The target is a YciI family protein from Halocynthiibacter.

Target sequence: MPRFILAYIPGNAPQPSPDEGAAHRKRYESWIKDNGDAILEPANPFGPSQNISTEGSGESKILKGMMGYTLIEAADMDAATAIAKSCPFLEMGTIDVAPLMSM

Starting nanobody (VHH), numbered sequentially along the chain: DVQLVESGGGSVQAGGSLRLSCAASGKTRLITALGWFRQAPGKEREGVAAGPTRSGSTYYADSVKGRFTVSLDNAENTVYLQMNSLKPEDTALYYCAAKLNAFGNPLDPDEYAYWGQGTQVTVSS

The predicted pose of the binder on its target:
């Protein structure tokens, strides 16, 4: 079954209250449970990122704005985007969805 | 659906050691962290130690730092709690728990989705 990355890109939403944050984490837990058969890796947060070139290390270009990703399997892009559309992370940002091509 | 089974509890004299084990089965790929919690009679369940199933930091309650060590065997889907220099106040029912999200306080029981039935640890003076 094809694999897809769901990359989490935070928006400009205000920081939630502690109660709102806890409620969001419970919705996220439910989303993981509801999609458990499709999820290969539920959470892969990024640490600090760098851009490496022949001139050395610099500030990250693409990953700088990303929090991490989820790896899923789905029949096609439509199925993968349906899973992403139900994700509670959309309350605080957006999700890039891309297929991982077979080699 | 994740199942957790604890083992290794028992009775020991103060200053002794015990090693708890927790075997996870089912959809274990969904687990981001495994934690140990304890509940003494008449008290609330409290976080003891937690470790990520992938990269990340381990966490310990202040009352057990330097005495307890959490470790993980990903090949066996098993988490361990090595408990050294045990004290009577460590007497409790010890629970293993599995966390599905990567956020929140790793020692907060409300952040955990699946729980074992517990194993009793009794430390006599």
């Amino acid at each position: 079954m094809p694999r897809f990355i769901l990359a989490y890109i935070p928006g400009n939403a205000p920081q939630p209250s502690p109660d709102e944050g806890a409620a969001h984490r419970k919705r996220y837990e439910s989303w993981i449970k509801d999609n458990g058969d499709a999820i290969l890796e539920p959470a892969n947060p990024f640490g600090p990122s760098q851009n490496i070139s022949t001139e050395g290390s610099g500030e990250s270009k693409i990953l700088k704005g990303m929090m991490g990703y989820t790896l899923i399997e789905a029949a096609d892009m439509d199925a993968a985007t349906a899973i992403a559309k139900s994700c509670p992370f959309l309350e605080m940002g957006t999700i890039d969805v891309a297929p991982l091509m077979s080699m | 659906d994740v199942q957790l089974v604890e083992s290794g509890g028992g009775s020991v004299q103060a200053g002794g050691s015990l090693r708890l084990s927790c075997a996870a089965s089912g959809k274990t790929r969904l687990i981001t962290a495994l934690g140990w919690f304890r509940q003494a009679p008449g008290k609330e369940r409290e976080g003891v130690a937690a470790g990520p199933t992938r990269s990340g930091s381990t966490y310990y309650a202040d009352s057990v730092k330097g005495r307890f060590t959490v470790s993980l065997d990903n090949a066996e889907n098993t988490v361990y709690l090595q408990m050294n220099s045990l004290k009577p106040e460590d007497t409790a029912l010890y629970y293993c728990a599995a966390k599905l999200n990567a956020f929140g306080n790793p020692l907060d029981p409300d952040e955990y989705a699946y729980w074992g039935q517990g194993t009793q640890v009794t430390v006599s003076s």

Every structure and effect described here comes from computational prediction, and none was measured.

## Trial 1: D110N/A113T

For D110N/A113T, both in CDR3, the model expected binding to fall sharply from the starting baseline. N110 kept the backbone hydrogen bond to target K26, while T113 hydrogen-bonded to target E29, which alanine had simply rested against. Binder R54 and N101 also gained contacts. These changes do not explain the decline, and the baseline stayed.

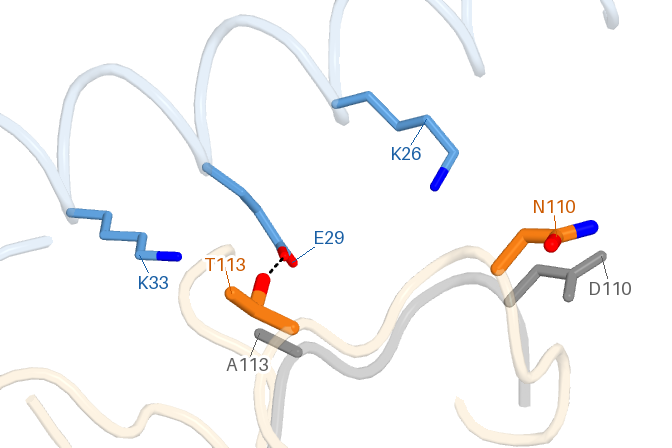
D110N/A113T near target K26, E29 and K33, with old side chains gray, new ones orange and target residues blue. Dashes in these pictures mark polar contacts in a single prediction; the discussion ignores those that don't recur across predictions.

## Trial 2: R29I/L30P/G104A

Introducing R29I/L30P in CDR1 with G104A in CDR3 gave a large decline in predicted binding. In the baseline, R29 hydrogen-bonded to the backbone of target G36 and I39, L30 lay against target I32, G36 and I39, and G104 grazed target R25. The variant could not be placed reliably. Isoleucine has no side-chain hydrogen-bond donors and proline constrains the backbone, so either could have disrupted CDR1.

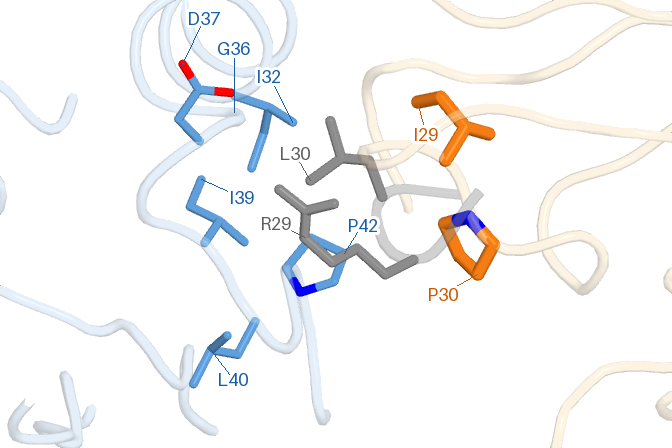
R29I/L30P laid onto the baseline pose, near target I32, G36, D37, I39, L40 and P42.

## Trial 3: R29S/E111D

The model suggested that R29S/E111D greatly hindered recognition of the target. In CDR3, D111 preserved the salt bridge to target R25, though with less packing. S29 only brushed target I39, L40 and P42, and arginine's hydrogen bonds were gone. Serine is probably too short to reach those backbone groups, making it the likelier cause.

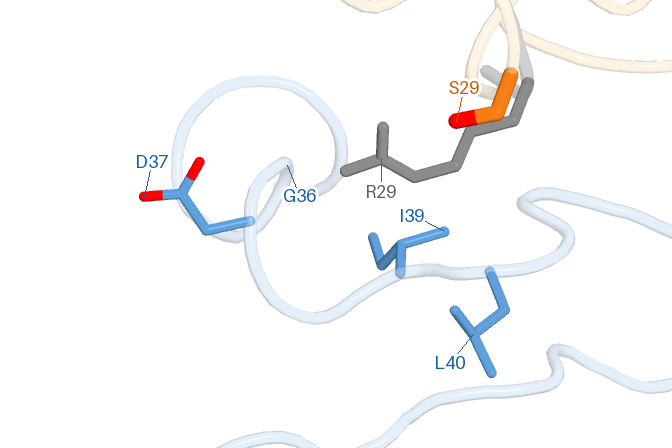
R29S beside target G36, D37, I39 and L40.

## Trial 4: L30W/D110Q

With L30W/D110Q, binding was expected to drop steeply. The model found no dependable arrangement for the complex, so the new contacts were unknown. Tryptophan may have been too bulky for leucine's place among target I32, G36 and I39, although a contribution from D110Q could not be excluded.

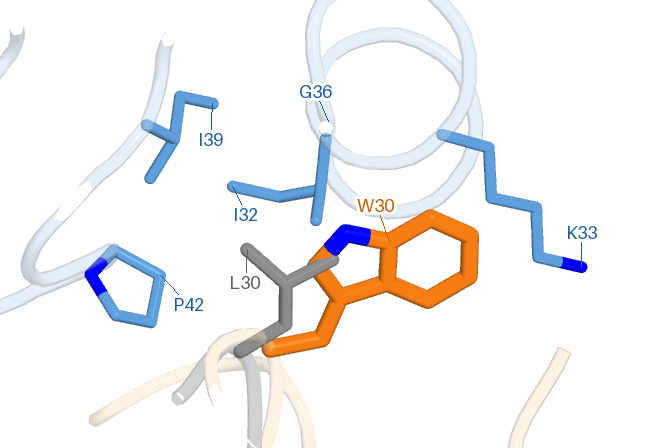
L30W with target I32, K33, G36, I39 and P42.

## Trial 5: A102P/D110W/E111D

Introducing A102P/D110W/E111D, all in CDR3, improved predicted binding. P102 settled against target A43, which alanine had hardly reached. W110 retained the backbone hydrogen bond to target K26, added one to the backbone of target A22, and lay against both residues. D111 kept the salt bridge to target R25, and binder N101 gained contact with target Y28.

Tryptophan offers a broad nonpolar face and an NH donor, a plausible match for a small alanine and the hydrocarbon stem of a lysine. Credit could not be divided among the mutations, and all three entered the baseline.

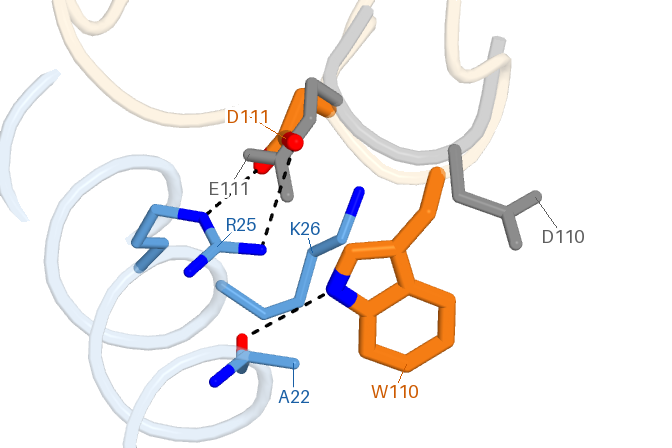
D110W/E111D beside target A22, R25 and K26.

## Trial 6: K27H/D111Y

The model indicated that K27H/D111Y severely weakened recognition, and it could not settle on a pose. In the baseline, K27 in CDR1 formed a salt bridge with target D37, and D111 formed one with target R25. Histidine is mostly neutral and tyrosine uncharged, so the loss of these charge pairs was a reasonable explanation.

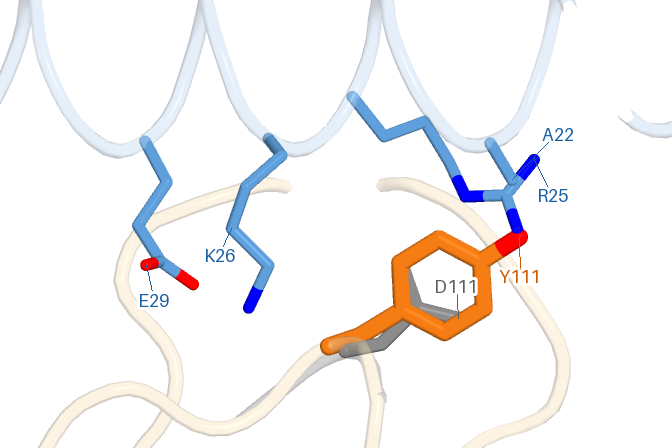
D111Y laid onto the baseline pose, near target A22, R25, K26 and E29.

## Trial 7: R29G/G104T

For R29G/G104T, the model expected a large fall in binding and gave no trustworthy placement. Glycine removed the side chain that had reached the backbone of target G36 and I39. Threonine also put a branched side chain where CDR3 had a flexible glycine. The result fitted a need for R29, but did not isolate it.

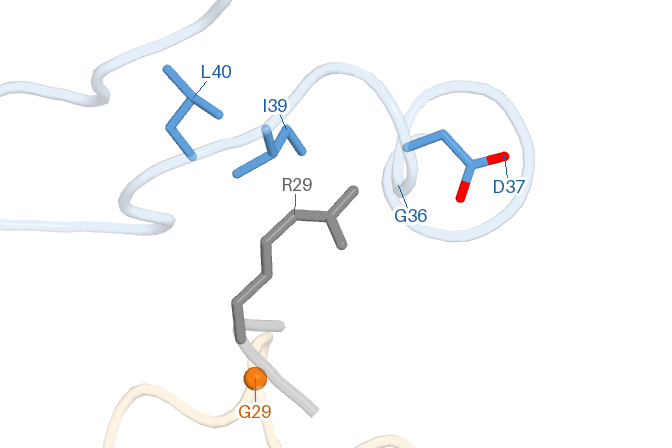
R29G beside target G36, D37, I39 and L40.

## Trial 8: N101Y/N105S/W110D

Introducing N101Y/N105S/W110D in CDR3 brought a steep decline in predicted binding. Y101 extended asparagine's contact with target Y28 to H24 and R25, while position 105 made no lasting contact before or after. Restoring D110 gave up tryptophan's interactions with target A22 and K26, leaving a backbone hydrogen bond to R25. Binder T32, P102 and F103 gained contacts, suggesting a shifted fit. Losing tryptophan may have outweighed these gains, or tyrosine may have been too large.

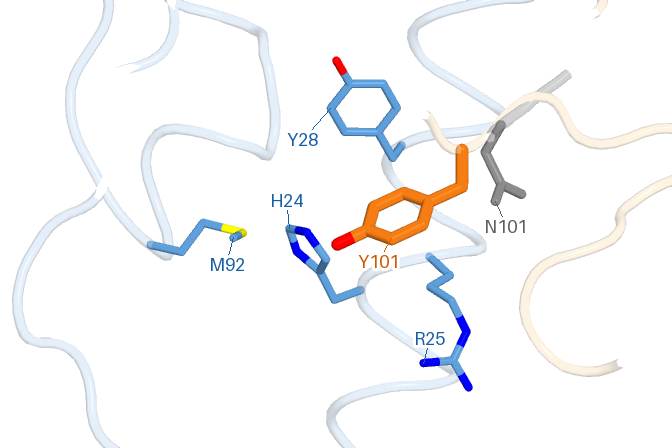
N101Y among target H24, R25, Y28 and M92.

## Trial 9: N101L/N105P

The model suggested that N101L/N105P enhanced recognition. Where asparagine had rested on target Y28, L101 also reached target R25 and I32. Leucine plausibly suited this surface of aromatic ring and aliphatic side chains. P105 only skimmed target R25, but could have helped by stiffening CDR3. Both mutations were carried into the baseline.

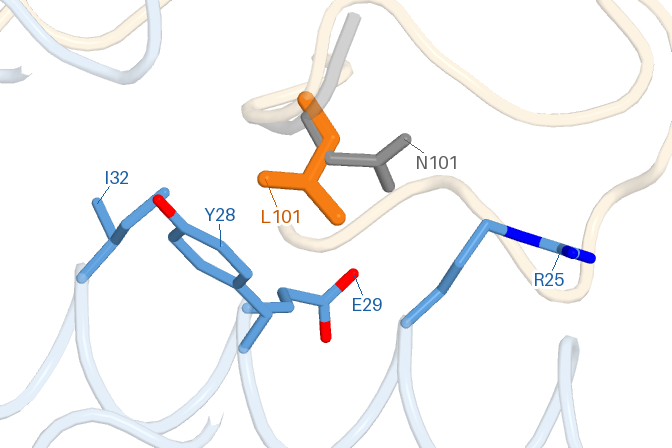
N101L among target R25, Y28, E29 and I32.

## Trial 10: L30I/D111W

With L30I/D111W, binding was predicted to fall heavily, and the pose became uncertain. Isoleucine branches closer to the backbone than leucine and might have fitted less well against target I32 and I39. The more drastic change was D111W, which put a large neutral ring in place of the charge paired with target R25.

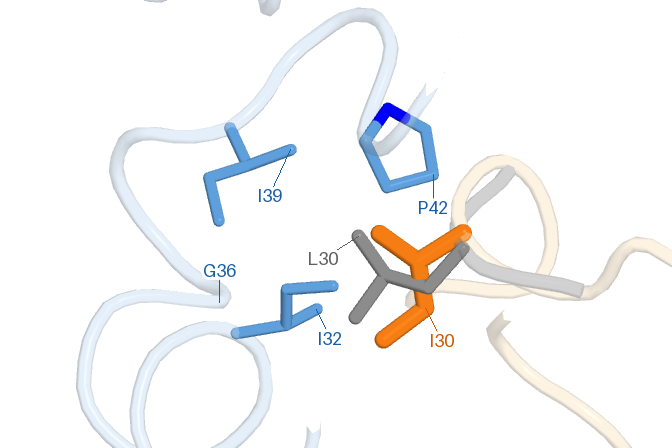
L30I with target I32, G36, I39 and P42.

## Trial 11: R29T/P102M/Y112H

Introducing R29T/P102M/Y112H caused a large decline in modelled binding. T29 lost arginine's hydrogen bonds and merely grazed target L40 and P42. M102 touched the target loop at A43 to P45 only lightly, where proline had sat snugly. In CDR3, H112 remained as marginal as tyrosine near target K26 and E29. Binder K27, L101 and W110 each lost packing, while L100 gained some, suggesting an overall loosening.

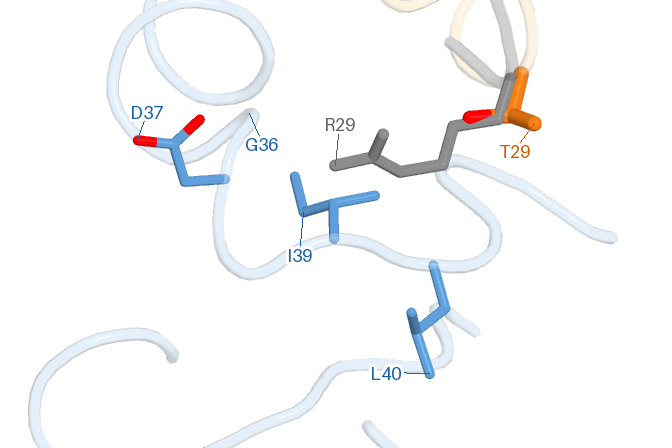
R29T beside target G36, D37, I39 and L40.

## Trial 12: R29P/L30V/W110Q

The model indicated that R29P/L30V/W110Q strongly hindered recognition, leaving no credible pose. Proline could not supply arginine's hydrogen bonds, valine shortened the side chain facing target I32 and I39, and glutamine lacked the ring that had covered target A22 and K26. Any of these could have contributed.

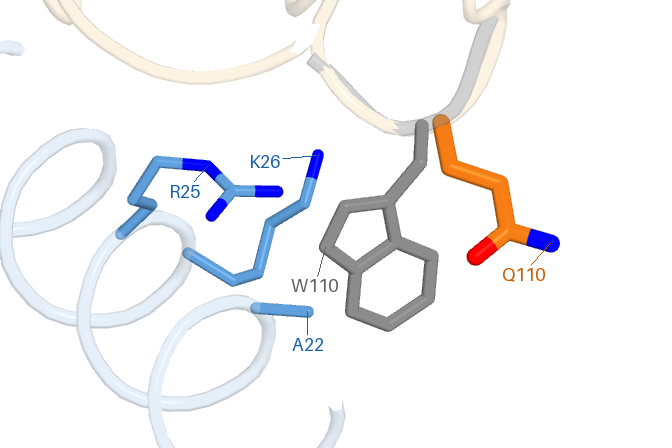
W110Q laid onto the baseline pose, near target A22, R25 and K26.

## Trial 13: L100V/Y112R

For L100V/Y112R in CDR3, the model expected binding to fall. L100 had lain against target I32 and K33, whereas V100 met E29 and I32, and neighboring L101 lost its contact with target I32. R112 stayed at the fringe, near target K26 and E29. Valine's shorter reach may have mattered, as may the added positive charge near K26. The baseline was retained.

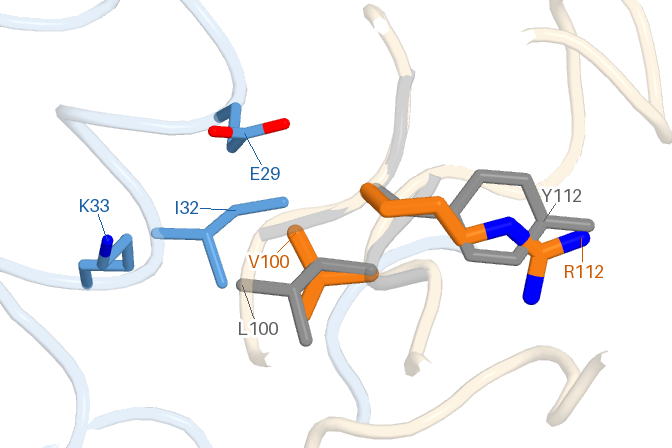
L100V/Y112R with target E29, I32 and K33.

## Trial 14: T32N/Y112Q

Introducing T32N in CDR1 with Y112Q improved predicted binding. Binder T32 had brushed target P42, while N32 had no persistent contact. Q112, like tyrosine, only skirted target K26 and E29. The contacts did not explain the gain. L101 again lost touch with target I32, so that contact appeared dispensable. Both mutations joined the baseline.

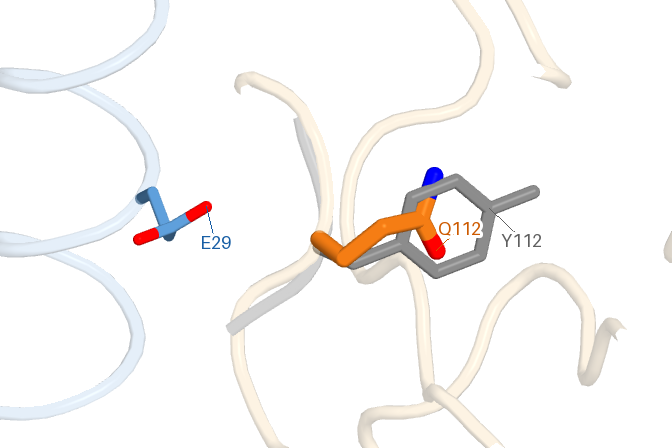
Y112Q near target E29.

## Trial 15: F103Y/Y114F

The model suggested that F103Y/Y114F in CDR3 left recognition about the same. Position 103 still rested against target R25 and Y28, and position 114 against target K33. The rings seemed to provide these contacts with or without a hydroxyl group. The baseline was kept.

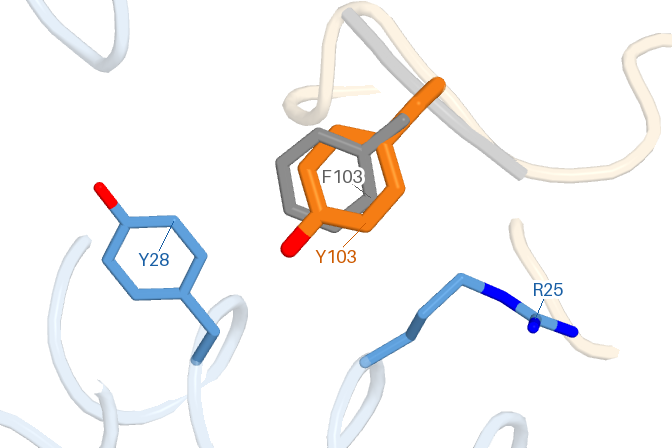
F103Y beside target R25 and Y28.

## Trial 16: L100N/D111Y

With L100N/D111Y, binding was expected to drop sharply, and the nanobody could not be positioned with confidence. Asparagine put a polar amide where leucine had met target I32, and tyrosine again removed the charge paired with target R25. Both were plausible causes.

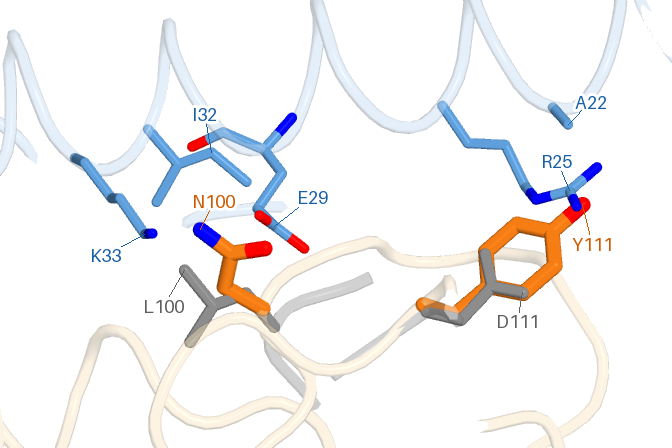
L100N/D111Y laid onto the baseline pose, near target A22, R25, E29, I32 and K33.

## The resulting design

The best design was the baseline from trial 14, carrying T32N/N101L/A102P/N105P/D110W/E111D/Y112Q. Its interface was modelled with confidence, and its predicted binding was far better than that of the starting nanobody.

Final sequence: DVQLVESGGGSVQAGGSLRLSCAASGKTRLINALGWFRQAPGKEREGVAAGPTRSGSTYYADSVKGRFTVSLDNAENTVYLQMNSLKPEDTALYYCAAKLLPFGPPLDPWDQAYWGQGTQVTVSS

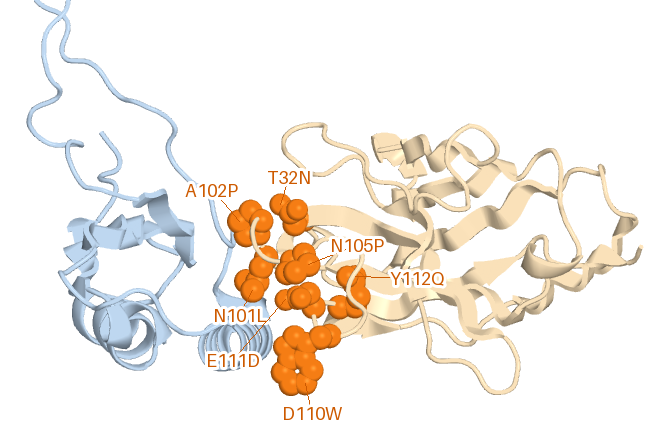
The final complex, with the target pale blue, the binder pale orange and side chains that differ from the start as orange spheres.

## What the target wants

The predictions favored charge pairs at two points on the target's helical surface: binder K27 with target D37, and an acidic residue at binder 111 with target R25. They also favored R29, whose long side chain could donate hydrogen bonds to the backbone of target G36 and I39.

Nonpolar contacts carried much of the rest. The preferred design placed L30 against target I32 and I39, L100 against target I32, L101 against target R25 and Y28, and P102 against target A43 and P45. W110 covered target A22 and K26, while A113 lay against target E29 and made a backbone hydrogen bond to target K33. Phenylalanine and tyrosine appeared about equally suitable at 103 and 114, at least when swapped together.

The predictions disfavored every variant that replaced R29, L30, L100 or W110, or put an aromatic residue at 111. Because the mutations always came in combinations, the recurring patterns at 29, 30 and 111 are firmer guidance than any single substitution.